# Designing a minibinder for SecB

The target is the preprotein translocase subunit SecB from Variovorax, a chaperone involved in protein export. Its binding site spans several strands, nearby loops and a helix rich in polar and charged residues.

Target sequence: MNAQILHLDRIEFSTIKIETNSGEFTRDDTFPQLTFDFDNVTVLTRSDLLFPPDQAEDPRAFILIYGIKVESDSAKKKEIQIPYDIEIEALGYFRYVGGDEFKGAERFRAVRFSGYQILYGAIREMVSNLTARGRNGLWHLPARNFGAVAKSRSDQDEENRQELLKTLSAPNTPAAKTIENKSPKRNRAKQAE

Starting binder, 63 residues: DWVDINNPLPIFRLKDGKIIMSQGDEEREVTEEEFEQHLEKLEEDGHPARAERYREKYKDKLQ

Co-folded model of the target and the binder:
């Protein structure tokens, strides 16, 4: 029996942008990829985690959104040429299938930690696939650790969930609750942070 | 809100009436004065919408 906490139902890419830049680039002698030091470039990221508001008491369905952007203006030194401009955003559709061993912030942390690794991995493979036959050569994004950001963002997620629960439990006019039961609109991410 | 992956912005939350700041691997309590200073820095660094969202969210704590 597999002890699995999180199911990935689907990955989709909402943005795939790549542009080949001019310049001269060095290929590795042993491997079919560019020799490139990512310490010389600013890699931009953004993310968001969504769950249906009607699951606020026990969130189980999640959409994690994760984006990566590298542009020619991201070089930290004037001499550094960036072989490709990229902007890729992925959405991961996850289900938490674990038990009550992870609740609140710990559940959000589990989703974000695994989700970031999965989505960043998918973006890394997309970049590798897109550049494998690229004019400037194969460009491979580096590995990354998501532990700290997963923790800090999950603590904030739990705070937001608790505020949502207060809103849902606030006194309401009785006529507005269930008289005409229409499906609530699917919760889009709160306005971009 | 594109952010440098290697130079993260501070993330704030409330815990027991106190403002907790996380940045990178570090987490600590900040005073209301320190919080406002960090929000001003966010504005200077090109993140005014992010700073305004935190001000609105925690406005009862900004005195």

The structures here are computed rather than measured, so every effect on binding is a prediction. All mutations are in the binder, and each mutant is compared with the parent, the best design up to that point.

## The binder's first strand and second helix

Problem: Does L14M improve binding, or is it a liability?

Solution: Neither; it is predicted to be neutral, so the parent stays. Binder residue 14, in the first strand, hydrogen-bonds to target Glu159 through its backbone, which leucine and methionine supply alike.

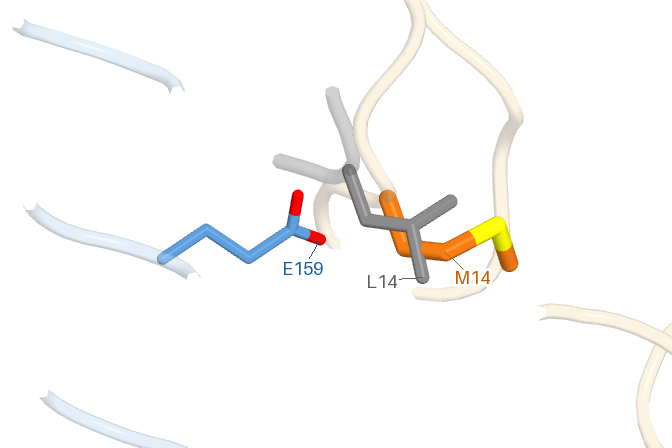
L14M beside target Glu159, with the old side chain gray, the new one orange and the target blue. Throughout, dashed lines are the polar contacts of just the one model drawn; some don't hold up in repeat predictions, and the text doesn't count them.

Problem: Is the R53Y mutant a poorer binder than the parent?

Solution: No, it is modeled as equivalent and is not adopted. In the binder's second helix, Arg53 only grazes target Ala192 and Glu193. Tyrosine rests against Ala192, but that small contact apparently adds little.

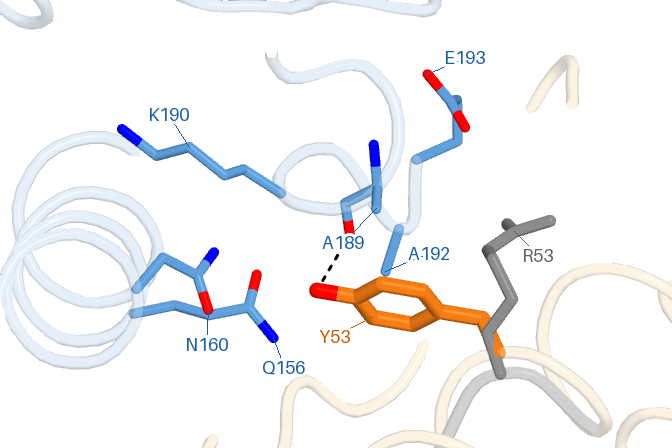
R53Y with target Lys190, Ala192 and Glu193.

Problem: Would Y54I+Y58W likely compromise the binder's hold?

Solution: Unlikely; the predicted hold is about the same, and the parent stays. Both helix positions lose contact, giving up hydrogen bonds to target Gln156 and Glu159. Binder Phe12, Glu27 and Lys57 also lose polar contacts. A new salt bridge from binder Lys61 to target Glu163 may partly compensate.

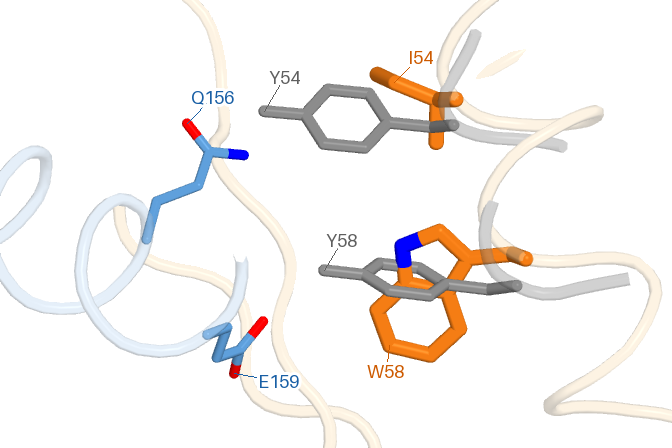
Y54I+Y58W with target Gln156 and Glu159.

Problem: Does N6L+R53A improve binding, or is it a liability?

Solution: It is a predicted liability and is dropped. In the parent, loop residue Asn6 brushes target Arg144, and Arg53 brushes target Ala192 and Glu193. The mutant cannot be placed reliably on the target, which such light contacts do not explain.

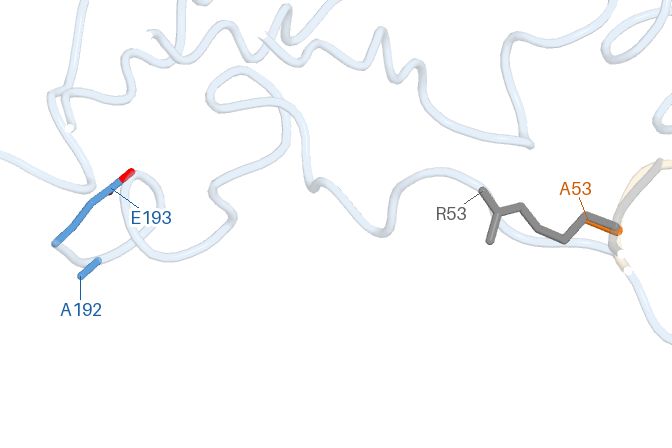
R53A with target Ala192 and Glu193.

Problem: Is the R13F mutant a poorer binder than the parent?

Solution: No, it is predicted to bind better and becomes the parent. Binder Arg13 forms a salt bridge with target Asp155, whereas phenylalanine lies against both Asp155 and Gln156. Binder Leu14 also gains packing against target Glu159. Covering this stretch of helix with a flat, nonpolar ring seems worth more than pairing charges.

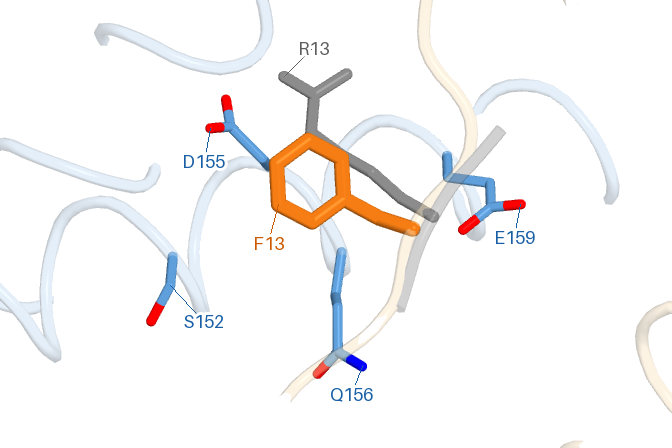
R13F with target Ser152, Asp155, Gln156 and Glu159.

Problem: Would F13Y+E27D+R53Y likely compromise the binder's hold?

Solution: Yes, the predicted hold is far weaker, so the parent stays. Binder Tyr13 retains the ring's packing, adds a hydrogen bond to target Asp155 and reaches Glu159. The shorter Asp27, in the binder's third strand, keeps the salt bridge to target Lys151, and binder Tyr53 newly touches target Lys190. These contacts do not explain the loss.

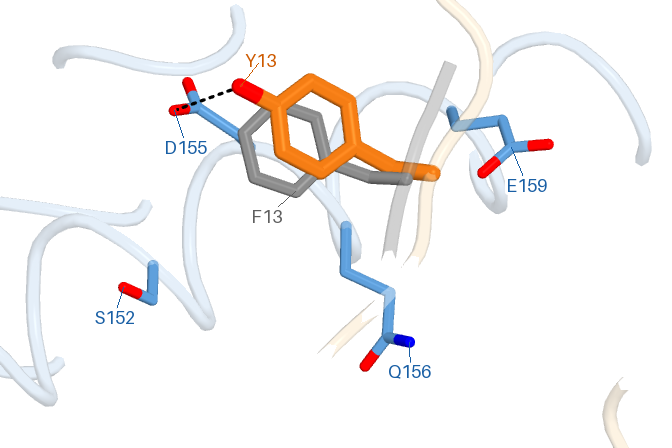
F13Y with target Ser152, Asp155, Gln156 and Glu159.

## The binder's N-terminal loop and sheet

Problem: Does I5V improve binding, or is it a liability?

Solution: Neither; it is computed to be neutral and is set aside. In the binder's loop, valine keeps isoleucine's backbone hydrogen bond to target Val43 and its packing against Val43, Thr45 and Arg144. A smaller branched hydrophobe appears sufficient.

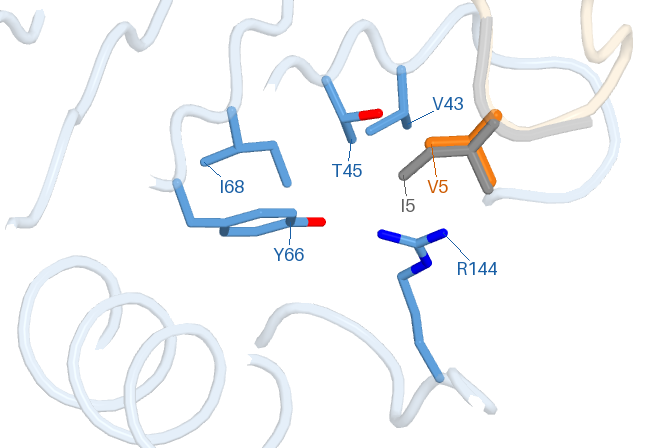
I5V with target Val43, Thr45, Tyr66, Ile68 and Arg144.

Problem: Is the W2L+E27Q mutant a poorer binder than the parent?

Solution: Yes, it is predicted to be far poorer and is dropped. No dependable bound arrangement emerges. In the parent, Trp2 spreads over target strand residues Leu44 to Arg46, Gly67 to Lys69, and Glu87. Leucine probably cannot cover as much, and glutamine lacks the charge that pairs binder Glu27 with target Lys151. Either change could be responsible.

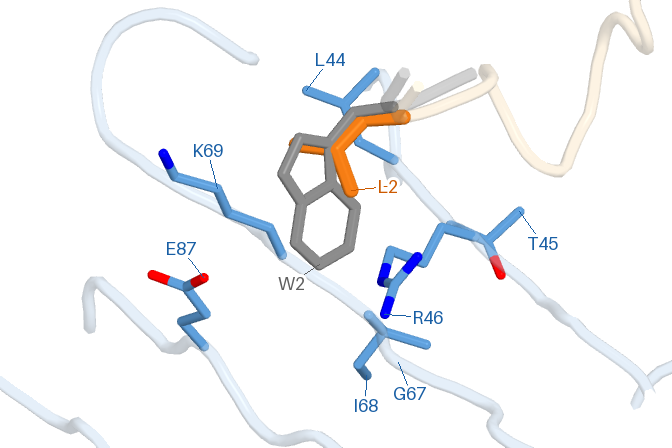
W2L with target Leu44 to Arg46, Gly67 to Lys69, and Glu87.

Problem: Would L9F+E27I+R50S likely compromise the binder's hold?

Solution: Yes, a severe loss is predicted, and the parent stays. In the parent, Leu9 has no lasting target contact, Glu27 pairs with target Lys151, and Arg50 leans on target Gln191. Isoleucine cannot form that salt bridge, but the mutant's placement is uncertain and no single cause can be assigned.

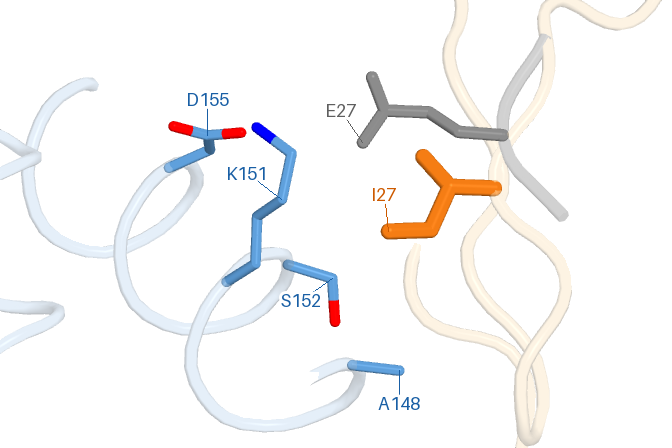
E27I with target Ala148, Lys151, Ser152 and Asp155.

Problem: Does L14M+Q23L improve binding, or is it a liability?

Solution: It improves predicted binding, and both mutations carry forward. Binder Met14 keeps leucine's backbone hydrogen bond and packing with target Glu159, against which binder Lys57 now also packs. Position 23, in the binder's second strand, has no stable target contact before or after. L14M alone is neutral in an earlier parent, so the gain may involve Q23L or the combination.

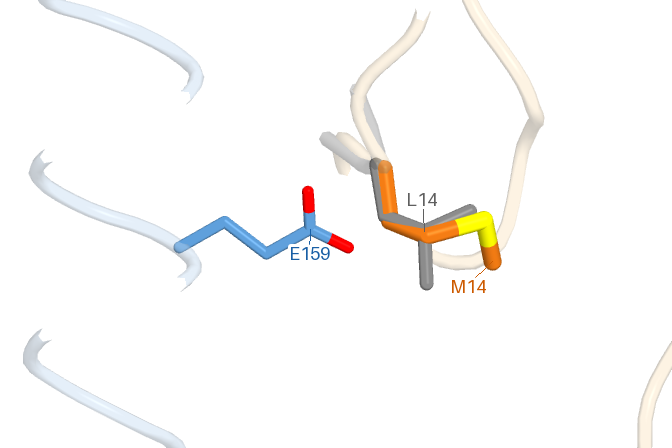
L14M with target Glu159.

Problem: Is the I5S mutant a poorer binder than the parent?

Solution: Yes, it is modeled as poorer and is dropped. Serine keeps the backbone bond to target Val43 and adds hydrogen bonds to Val43 and Arg144, but loses isoleucine's packing against those residues and Thr45. Binder Lys57 also stops packing against target Glu159. Nonpolar contact seems more useful here than extra hydrogen bonds, which must compete with water.

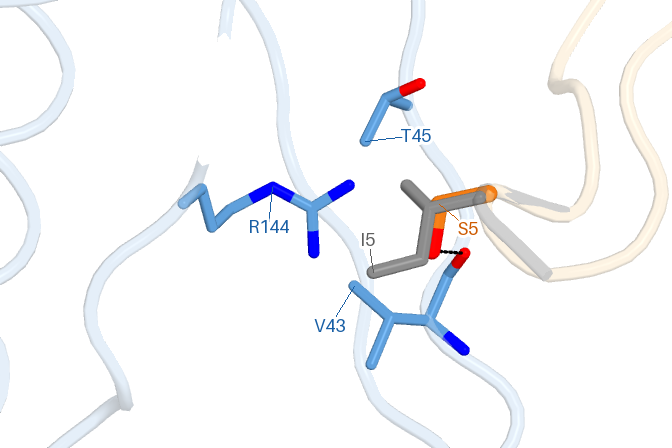
I5S with target Val43, Thr45 and Arg144.

Problem: Would N6S+I11E+E27P likely compromise the binder's hold?

Solution: Yes, the hold is expected to weaken greatly, so the parent stays. Modeling finds no convincing complex. The parent's Asn6 only skims target Asp39 and Val41, while its Ile11 nestles against target Ser152, Arg153 and Gln156. Glutamate there may bury a charge, and proline at binder position 27 removes a charge partner and could distort the strand. These effects cannot be separated.

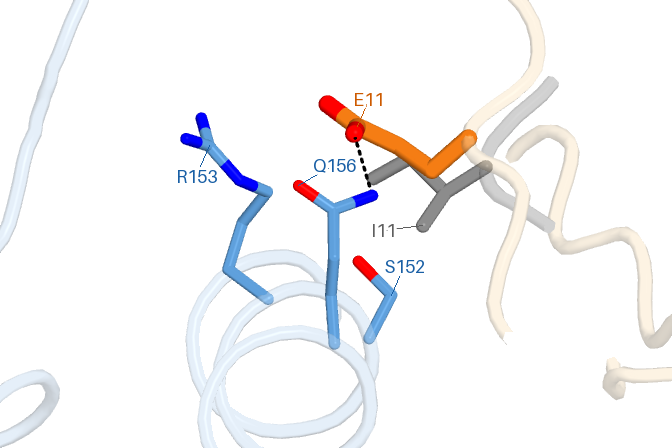
I11E with target Ser152, Arg153 and Gln156.

Problem: Does I5V+I19L+H47R improve binding, or is it a liability?

Solution: It improves computed binding, and this mutant becomes the parent. Binder Val5 preserves isoleucine's contacts, while positions 19 (second strand) and 47 (a loop) make no persistent contact in either form. Binder Lys15 approaches the like-charged target Lys151, and binder Lys57 loses packing against target Glu159. None of this accounts for the gain.

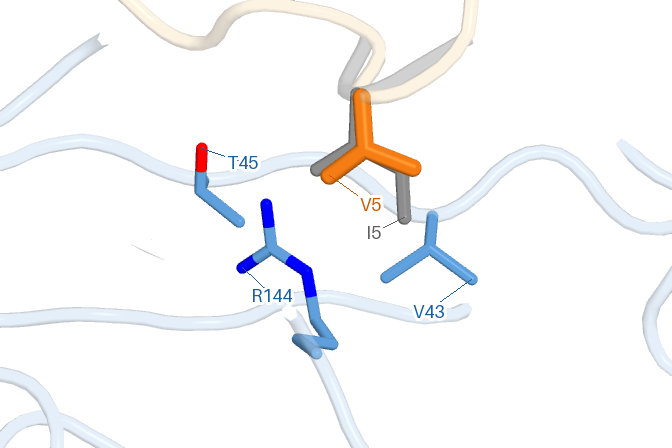
I5V with target Val43, Thr45 and Arg144.

## The binder's helices and first strand

Problem: Is the F13L+Y58L mutant a poorer binder than the parent?

Solution: Yes, it is predicted to be far poorer and is dropped. Binder Leu13 still touches target Asp155 and Gln156 and reaches Glu159, but binder Leu58 loses tyrosine's hydrogen bond and packing with Glu159. Binder Phe12 loses its backbone bond to target Gln156 and Met14 its packing, suggesting a looser fit along the target helix.

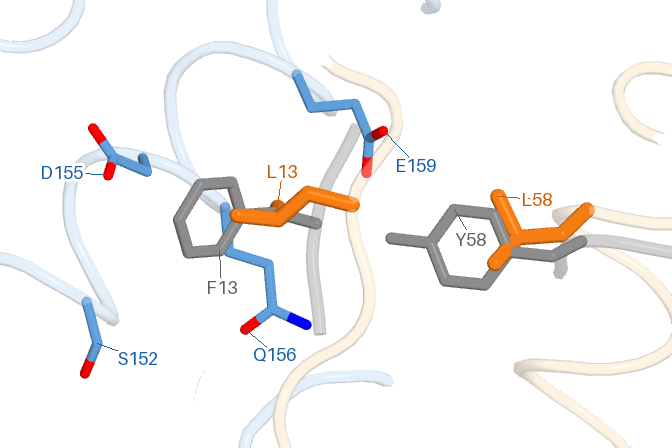
F13L+Y58L with target Ser152, Asp155, Gln156 and Glu159.

Problem: Would F13L alone likely compromise the binder's hold?

Solution: Yes, the predicted hold weakens, so binder Phe13 stays. Leucine packs against target Asp155 but misses Gln156, perhaps for lack of a broad ring. Binder Met14 loses packing against target Glu159, and binder Lys61 its salt bridge to target Glu163. The larger loss in the double mutant suggests that Y58L does additional harm there.

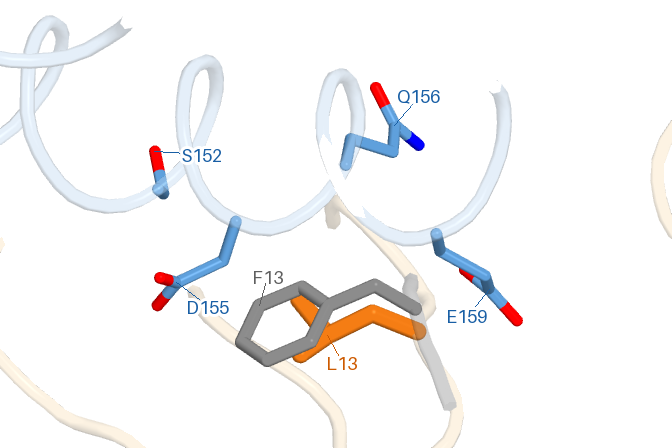
F13L with target Ser152, Asp155, Gln156 and Glu159.

Problem: Does E40Q+A49D improve binding, or is it a liability?

Solution: Neither; it is predicted to be neutral, and the parent stays. These positions, in the binder's first and second helices, have no sustained target contact before or after, which probably explains why their charges matter little.

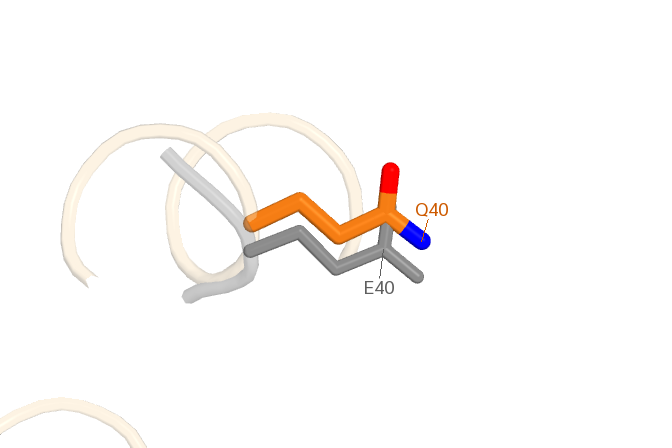
E40Q, with no target residue close enough to be drawn.

## The whole interface

The best design carries I5V+R13F+L14M+I19L+Q23L+H47R. It is predicted to bind far better than the starting binder, and its interface is modeled with confidence.

Final sequence: DWVDVNNPLPIFFMKDGKLIMSLGDEEREVTEEEFEQHLEKLEEDGRPARAERYREKYKDKLQ

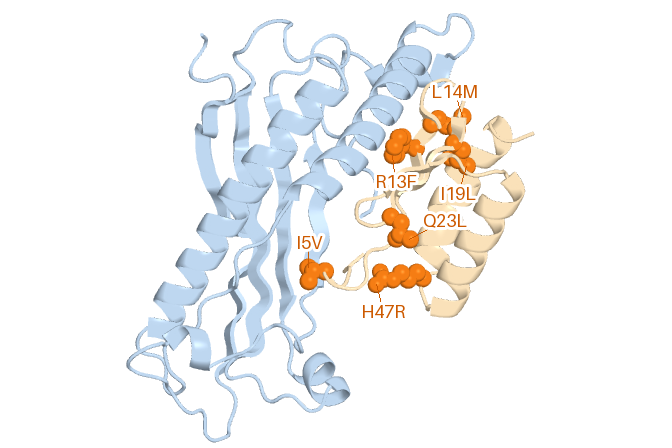
The final complex, with the target pale blue, the binder pale orange and side chains that differ from the start as orange spheres.

On the target's strands and adjoining loops, the predictions favor a branched hydrophobe, valine or isoleucine, at binder position 5. The best design also retains the broad ring of Trp2 and backbone bonds from Val3 and Val5 to target Thr45 and Val43.

Along the target helix, they favor phenylalanine over arginine or leucine at binder position 13, flanked by Ile11 and Met14. Binder Tyr54 and Tyr58 supply hydrogen bonds, although Y54I+Y58W is tolerated. Binder Glu27 pairs with target Lys151, and binder Lys15, Lys57 and Lys61 pair with target Asp155, Glu159 and Glu163.

The predictions argue against serine at binder position 5 and leucine at 13, especially with leucine at 58. Replacing binder Trp2, Ile11 or Glu27 also looks risky, though each is changed only alongside other mutations. Even on this polar site, the models tend to favor well-fitted packing over added hydrogen bonds.